# Mutations in a minibinder against a DUF6993 domain-containing protein

Target, a DUF6993 domain-containing protein: MVANGTAEQEKPFFDQVNGKLFASNGSANGRDIIDNLVASGFVKADMQVTPDKTSIGGNADSILFSVKIGDSCLLGQHGGAGYESSVQKALANGTCLIGKTRPIDW

Starting binder: SLRLELIAFVQYIHKVVEKAFKKGFISAEQAKMFINYIIGEFSEFLSVAPNPSPSEVKDFYDFLIEEIKAFEEQVDEKKLKKKKQ

The two are predicted to dock like this:
Amino acid sequence: MVANGTAEQEKPFFDQVNGKLFASNGSANGRDIIDNLVASGFVKADMQVTPDKTSIGGNADSILFSVKIGDSCLLGQHGGAGYESSVQKALANGTCLIGKTRPIDW
Amino acid sequence: SLRLELIAFVQYIHKVVEKAFKKGFISAEQAKMFINYIIGEFSEFLSVAPNPSPSEVKDFYDFLIEEIKAFEEQVDEKKLKKKKQ
């Protein structure tokens, strides 16, 4: 991890950390994703994640997650279609993920 | 049908998101990520409930409502009056 790194500078490490998790646990849930990022040095308070379960109680098709670094966001998505990521500017309200997210309360 | 109503609402969400992208409120990648998420959730819903009951339709509709409400708050037009630069 690069000290005081930008989101762009941290993206290769972000992808490496996530890729290793998903290769070893293709069914990683939101808690697994967040805990792995925290263990790797990303700041938990700057994260967002979507729920594990759908509105009717089934497993979500994918989980979106993010880490805010400065005014930018490391964005990740993992599910049946695989893993994708990008670096984007934070939304005007300072958050990273469009839509409803779950609390990171553990 | 109830299923057709859900399809129309998903299409509406897609159009609202595209409009926000074209106005510069969100990036193309943020738009794509959100749309793929919504479509994936709808596809999973239909996989689990191919002939959904009225209760199941309502539950998914409420999910979509919560998603669009959250989105609208994130692109608050009062604070996001940005013109193409």

All structures and outcomes here were computed, and none was measured in a laboratory.

## E66W/Q74A

In the starting binder, the first incumbent, E66 formed a salt bridge with target K100, while Q74 lay against target L91, N93 and I98 and hydrogen-bonded to T95 and the L97 and G99 backbone. The variant was predicted to bind far worse. It could not be placed reliably on the target, so lost polar anchoring is only a possible cause, and neither mutation can be singled out.

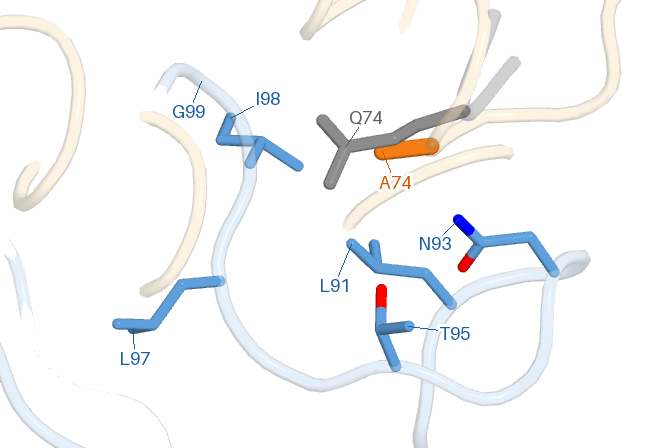
Q74A near target L97, I98 and G99, with the old side chain gray, the new one orange and target residues blue. Throughout, dashed lines are the polar contacts of just the one model drawn; the text counts only contacts that most of the models share.

## K78L

Binder K78, in helix 3, had no consistent target contact. Leucine gave a predicted gain, and this variant became the incumbent. L78 rested against target L91, A92 and N93, suggesting that this partly nonpolar loop suits a hydrophobic side chain.

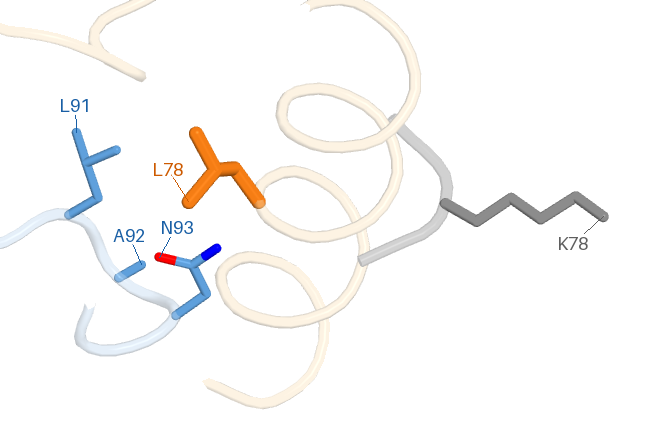
K78L beside target L91, A92 and N93, with the old binder superposed on the new pose.

## E29V/M33F/E41R

In binder helix 2, E29 touched target Q88, and M33 touched target L75. Binder E41 hydrogen-bonded to target T54 and the D61 and S62 backbone, close to the negative charge of D61. The variant came out ahead in the prediction, and all three mutations were carried forward.

V29 still met target Q88, while F33 spread over target strand residues L64, L75 to Q77, E84 and S85. R41 hydrogen-bonded to the target backbone at P51, K53 and S62, and binder K32 gained a salt bridge with target E84. Arginine plausibly relieved repulsion and supplied donors for backbone carbonyls, although its share was not isolated.

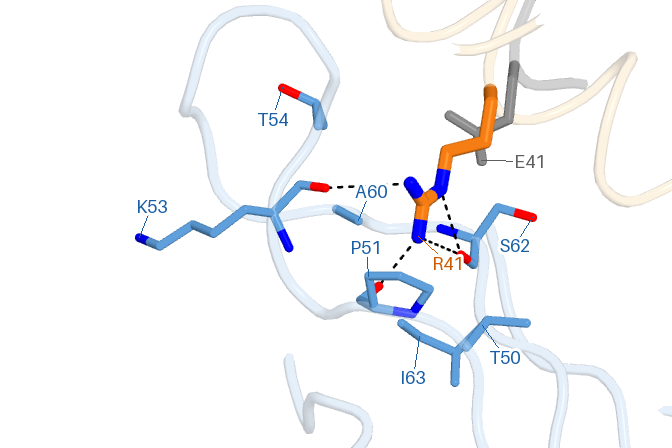
E41R among target P51, K53, T54, A60 and S62.

## E67R

Binder E67 lay against target K100 and hydrogen-bonded to its backbone. Arginine caused a large predicted loss. R67 still touched K100 but lacked the hydrogen bond, and a positive charge beside lysine was probably unfavorable.

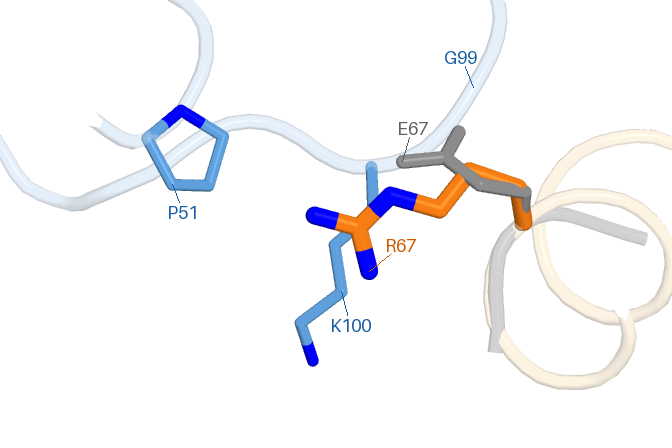
E67R with target P51, G99 and K100.

## F71V

Binder F71 contacted target I98. Predicted binding was essentially unchanged, and the incumbent stayed. V71 only grazed target G99, but binder V17 now reached I98, perhaps compensating for the missing ring.

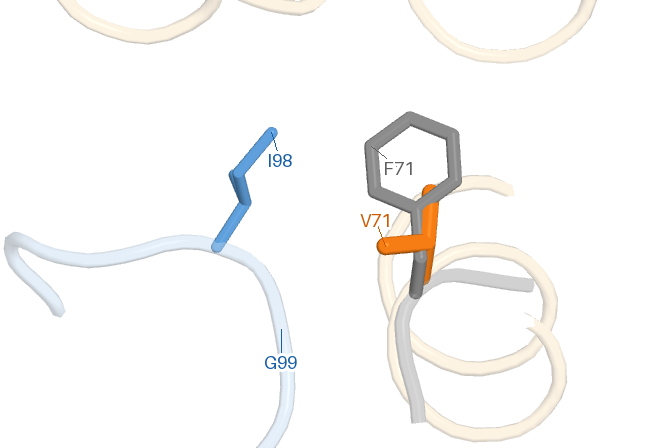
F71V beside target I98 and G99.

## S27F/R41Q

Binder S27 hydrogen-bonded to target Q88, and R41 to the target backbone at P51, K53 and S62. The variant came out far behind in the prediction. F27 leaned on target Q88, K89 and L91, while Q41 bonded instead to the target D61 backbone. Losing the original hydrogen bonds at either site could have been responsible.

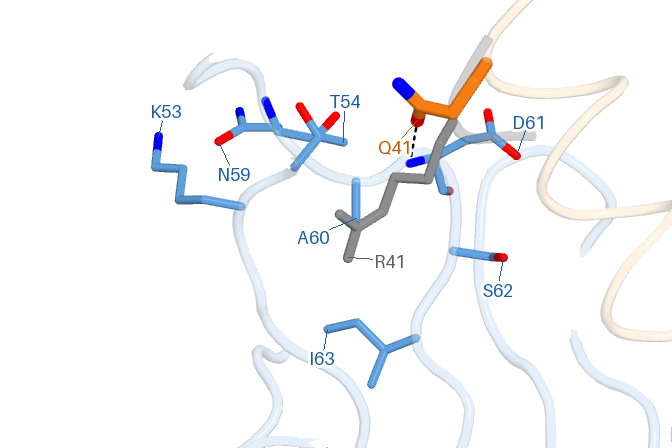
R41Q near target K53, T54, A60, D61 and S62.

## E67D

The incumbent's E67 both lay along target K100 and bonded to its backbone. With aspartate, the binder was predicted to bind worse. D67 retained the charge and hydrogen bond but not the packing, so the reach of glutamate seemed to matter too.

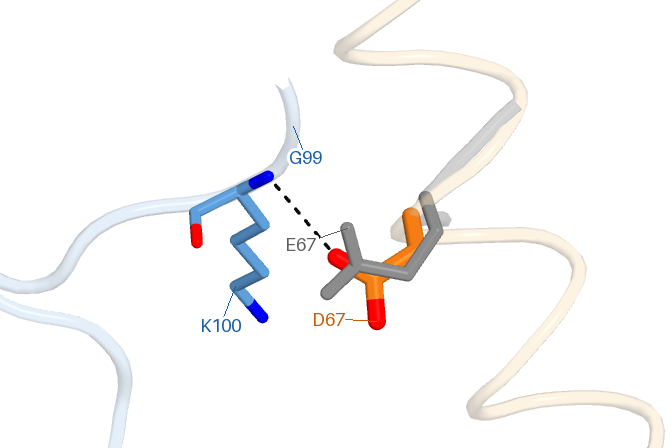
E67D with target G99 and K100.

## V48M/F60S/L78N

Binder V48 touched target I56, F60 grazed target S55, and L78 covered target L91 to N93. A large predicted loss followed. M48 kept its contact and S60 remained marginal, while N78 met only target A92, bonding to its backbone. Reduced hydrophobic coverage at binder position 78 may have contributed, as may removal of the F60 ring.

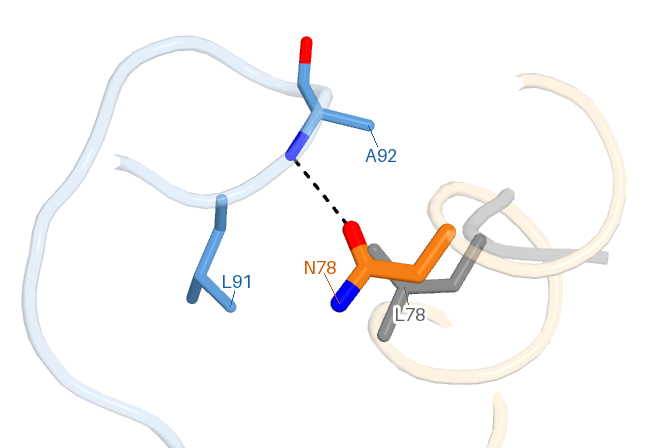
L78N near target L91 and A92, with the old binder superposed on the new pose.

## F33M/F34Y/K81A

Binder F33 spanned the target strands, F34 met target I98 and G99, and K81 touched target A92. The variant came out about level in the prediction and was not kept. Y34 and A81 retained those partners. M33 lost target E84 and S85 but held L64 and L75 to Q77, which may be the more important part of that surface.

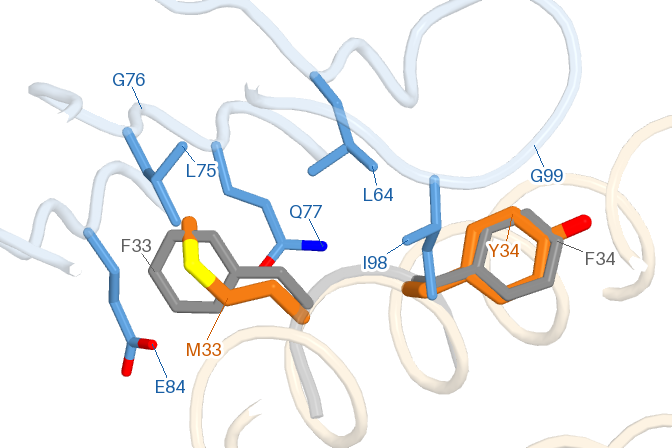
F33M/F34Y with target L64, L75, Q77, E84, I98 and G99.

## I7F

Binder I7, in helix 1, made no lasting contact with the target. The prediction hardly moved, and the incumbent remained. F7 made none either, which probably explains the indifference.

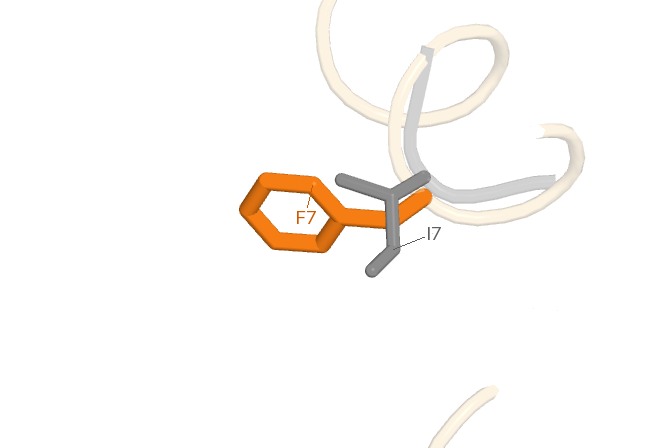
I7F, with no target residue close enough to draw.

## A31G

Binder A31 only brushed target I98. Glycine was predicted to bind about equally well and was not adopted. The contact stayed marginal, so the methyl group apparently added little.

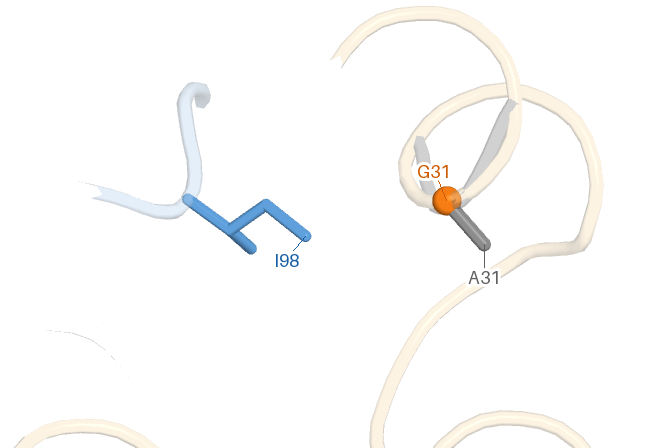
A31G beside target I98.

## F33L/E44V/F60E

Binder F33 covered the target strands and bonded through its backbone to target Q77. E44 touched target A60 and bonded to the D61 backbone, and F60 grazed target S55. The variant came out behind in the prediction. L33 covered less strand surface, and both it and V44 lacked their predecessors' hydrogen bonds. A new bond from E60 to target S55 apparently did not compensate.

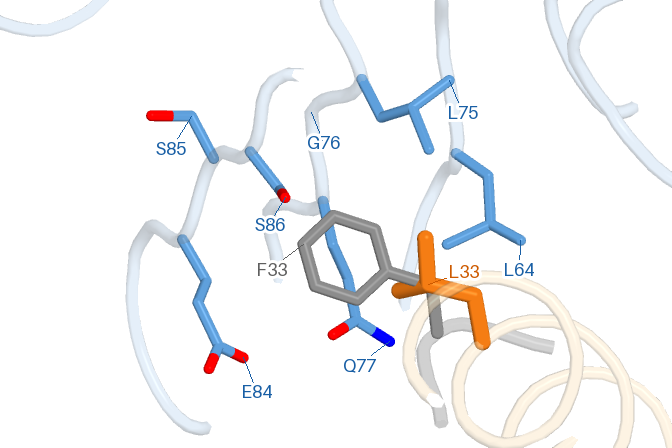
F33L with target L64, L75, G76, Q77, E84 and S85.

## N36S/F60N

Both binder residues sat at the fringe, N36 near target S62 and Q77, and F60 near target S55. The variant was predicted to bind far worse. The replacements were also peripheral, so their own contacts did not explain this. Binder V48 lost its packing with target I56, as did E67 with target K100, hinting that F60 might help position the helices.

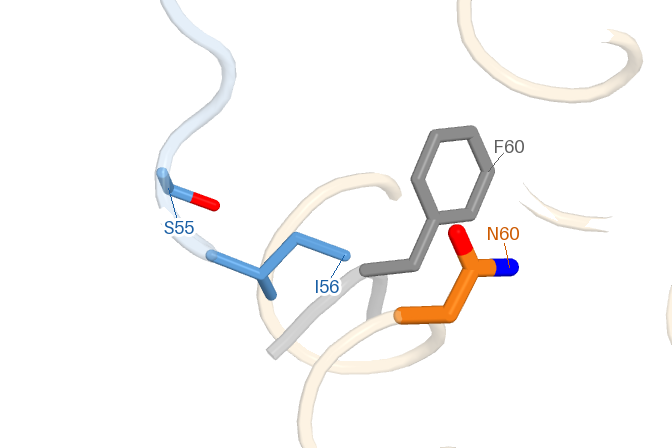
F60N near target S55 and I56.

## F63V/A70G

Binder F63 skimmed target S55, while A70 nestled against target G99 and K100. The predicted loss was large. V63 remained marginal, and G70 had no stable target contact. Glycine may have removed a close fit and weakened the helix, though an effect of F63V cannot be excluded.

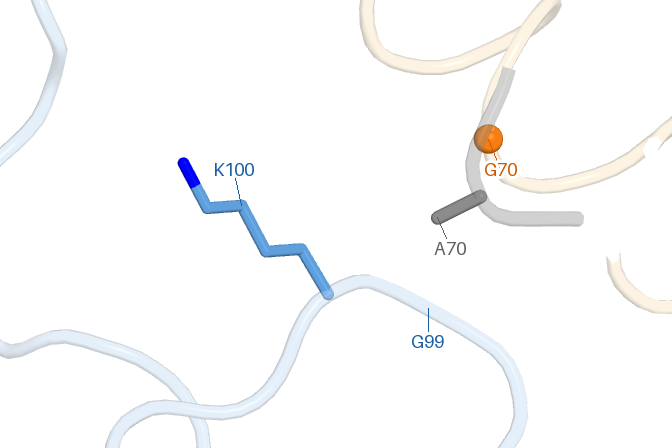
A70G beside target G99 and K100.

## F25Y/F60L/L78T

Binder F25 and F60 lightly touched target L91 and S55, respectively, and L78 lay across target L91 to N93. This combination gave a predicted loss. Y25 and L60 stayed peripheral, but T78 reached only target A92. That again fitted a preference for leucine at position 78, although F60 had also changed.

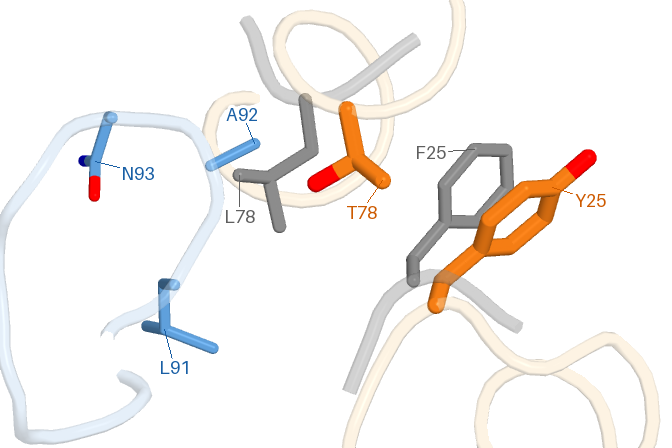
L78T/F25Y with target L91, A92 and N93.

## N36G

Binder N36 made glancing contact with target S62 and Q77. Predicted binding stayed about the same, and the incumbent was retained. G36 brushed only S62, and binder F33 lost its contact with target L64 and its bond to Q77. This tolerance suggests that F60N was the likelier source of the N36S/F60N loss.

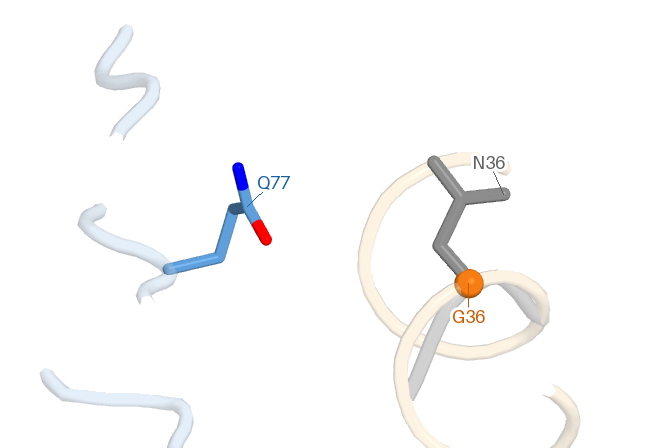
N36G near target Q77.

## Q30L/K81I

Binder Q30 touched target L91 and hydrogen-bonded to the K89 and C96 backbone, while K81 met target A92. The variant was predicted to bind better and became the incumbent. L30 settled among target L75, L91, L97 and I98, and I81 touched target A92 and N93. Nonpolar packing probably outweighed the lost hydrogen bonds, but neither mutation was tested alone.

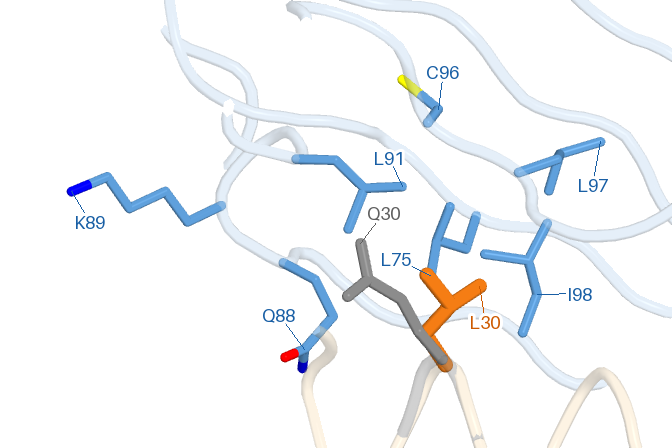
Q30L among target L75, K89, L91, C96, L97 and I98.

## The design carrying E29V/Q30L/M33F/E41R/K78L/K81I

This design was the best overall. Its interface was modelled with confidence, and it was predicted to bind far better than the starting binder.

Final binder: SLRLELIAFVQYIHKVVEKAFKKGFISAVLAKFFINYIIGRFSEFLSVAPNPSPSEVKDFYDFLIEEIKAFEEQVDELKLIKKKQ

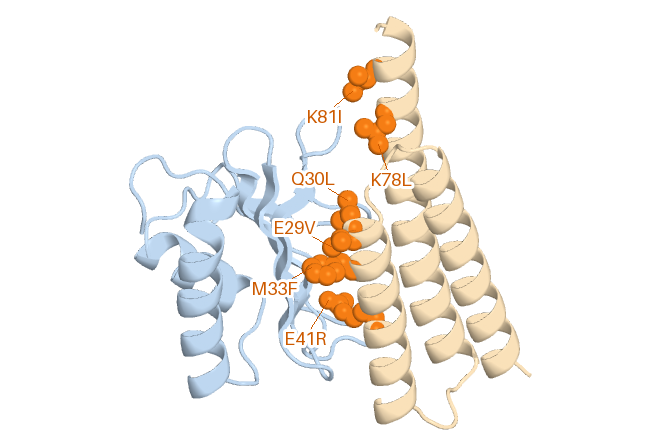
The final complex, with the target pale blue, the binder pale orange and side chains that differ from the start as orange spheres.

## What this target wants from a binder

The predictions favored hydrophobic side chains facing target L75 and the loop from L91 to I98. Leucine at binder position 78 was the only gain isolated, while L30 and I81 were favored as a pair. On the target strands, binder position 33 appeared to accept phenylalanine or methionine.

Polar contacts appeared to need matching charge and reach. The predictions favored glutamate at binder position 67, beside target K100, and arginine at position 41, near target D61, although the latter was only tested in combination. Binder positions 7, 31, 36 and 71 tolerated the single mutations tried.

The predictions argued against reversing the charge of binder E67 or shortening it. Less directly, because these mutations came in groups, they also disfavored polar residues at binder position 78, glycine at 70, replacing F60, and removing the hydrogen bonds of S27, R41 or Q74.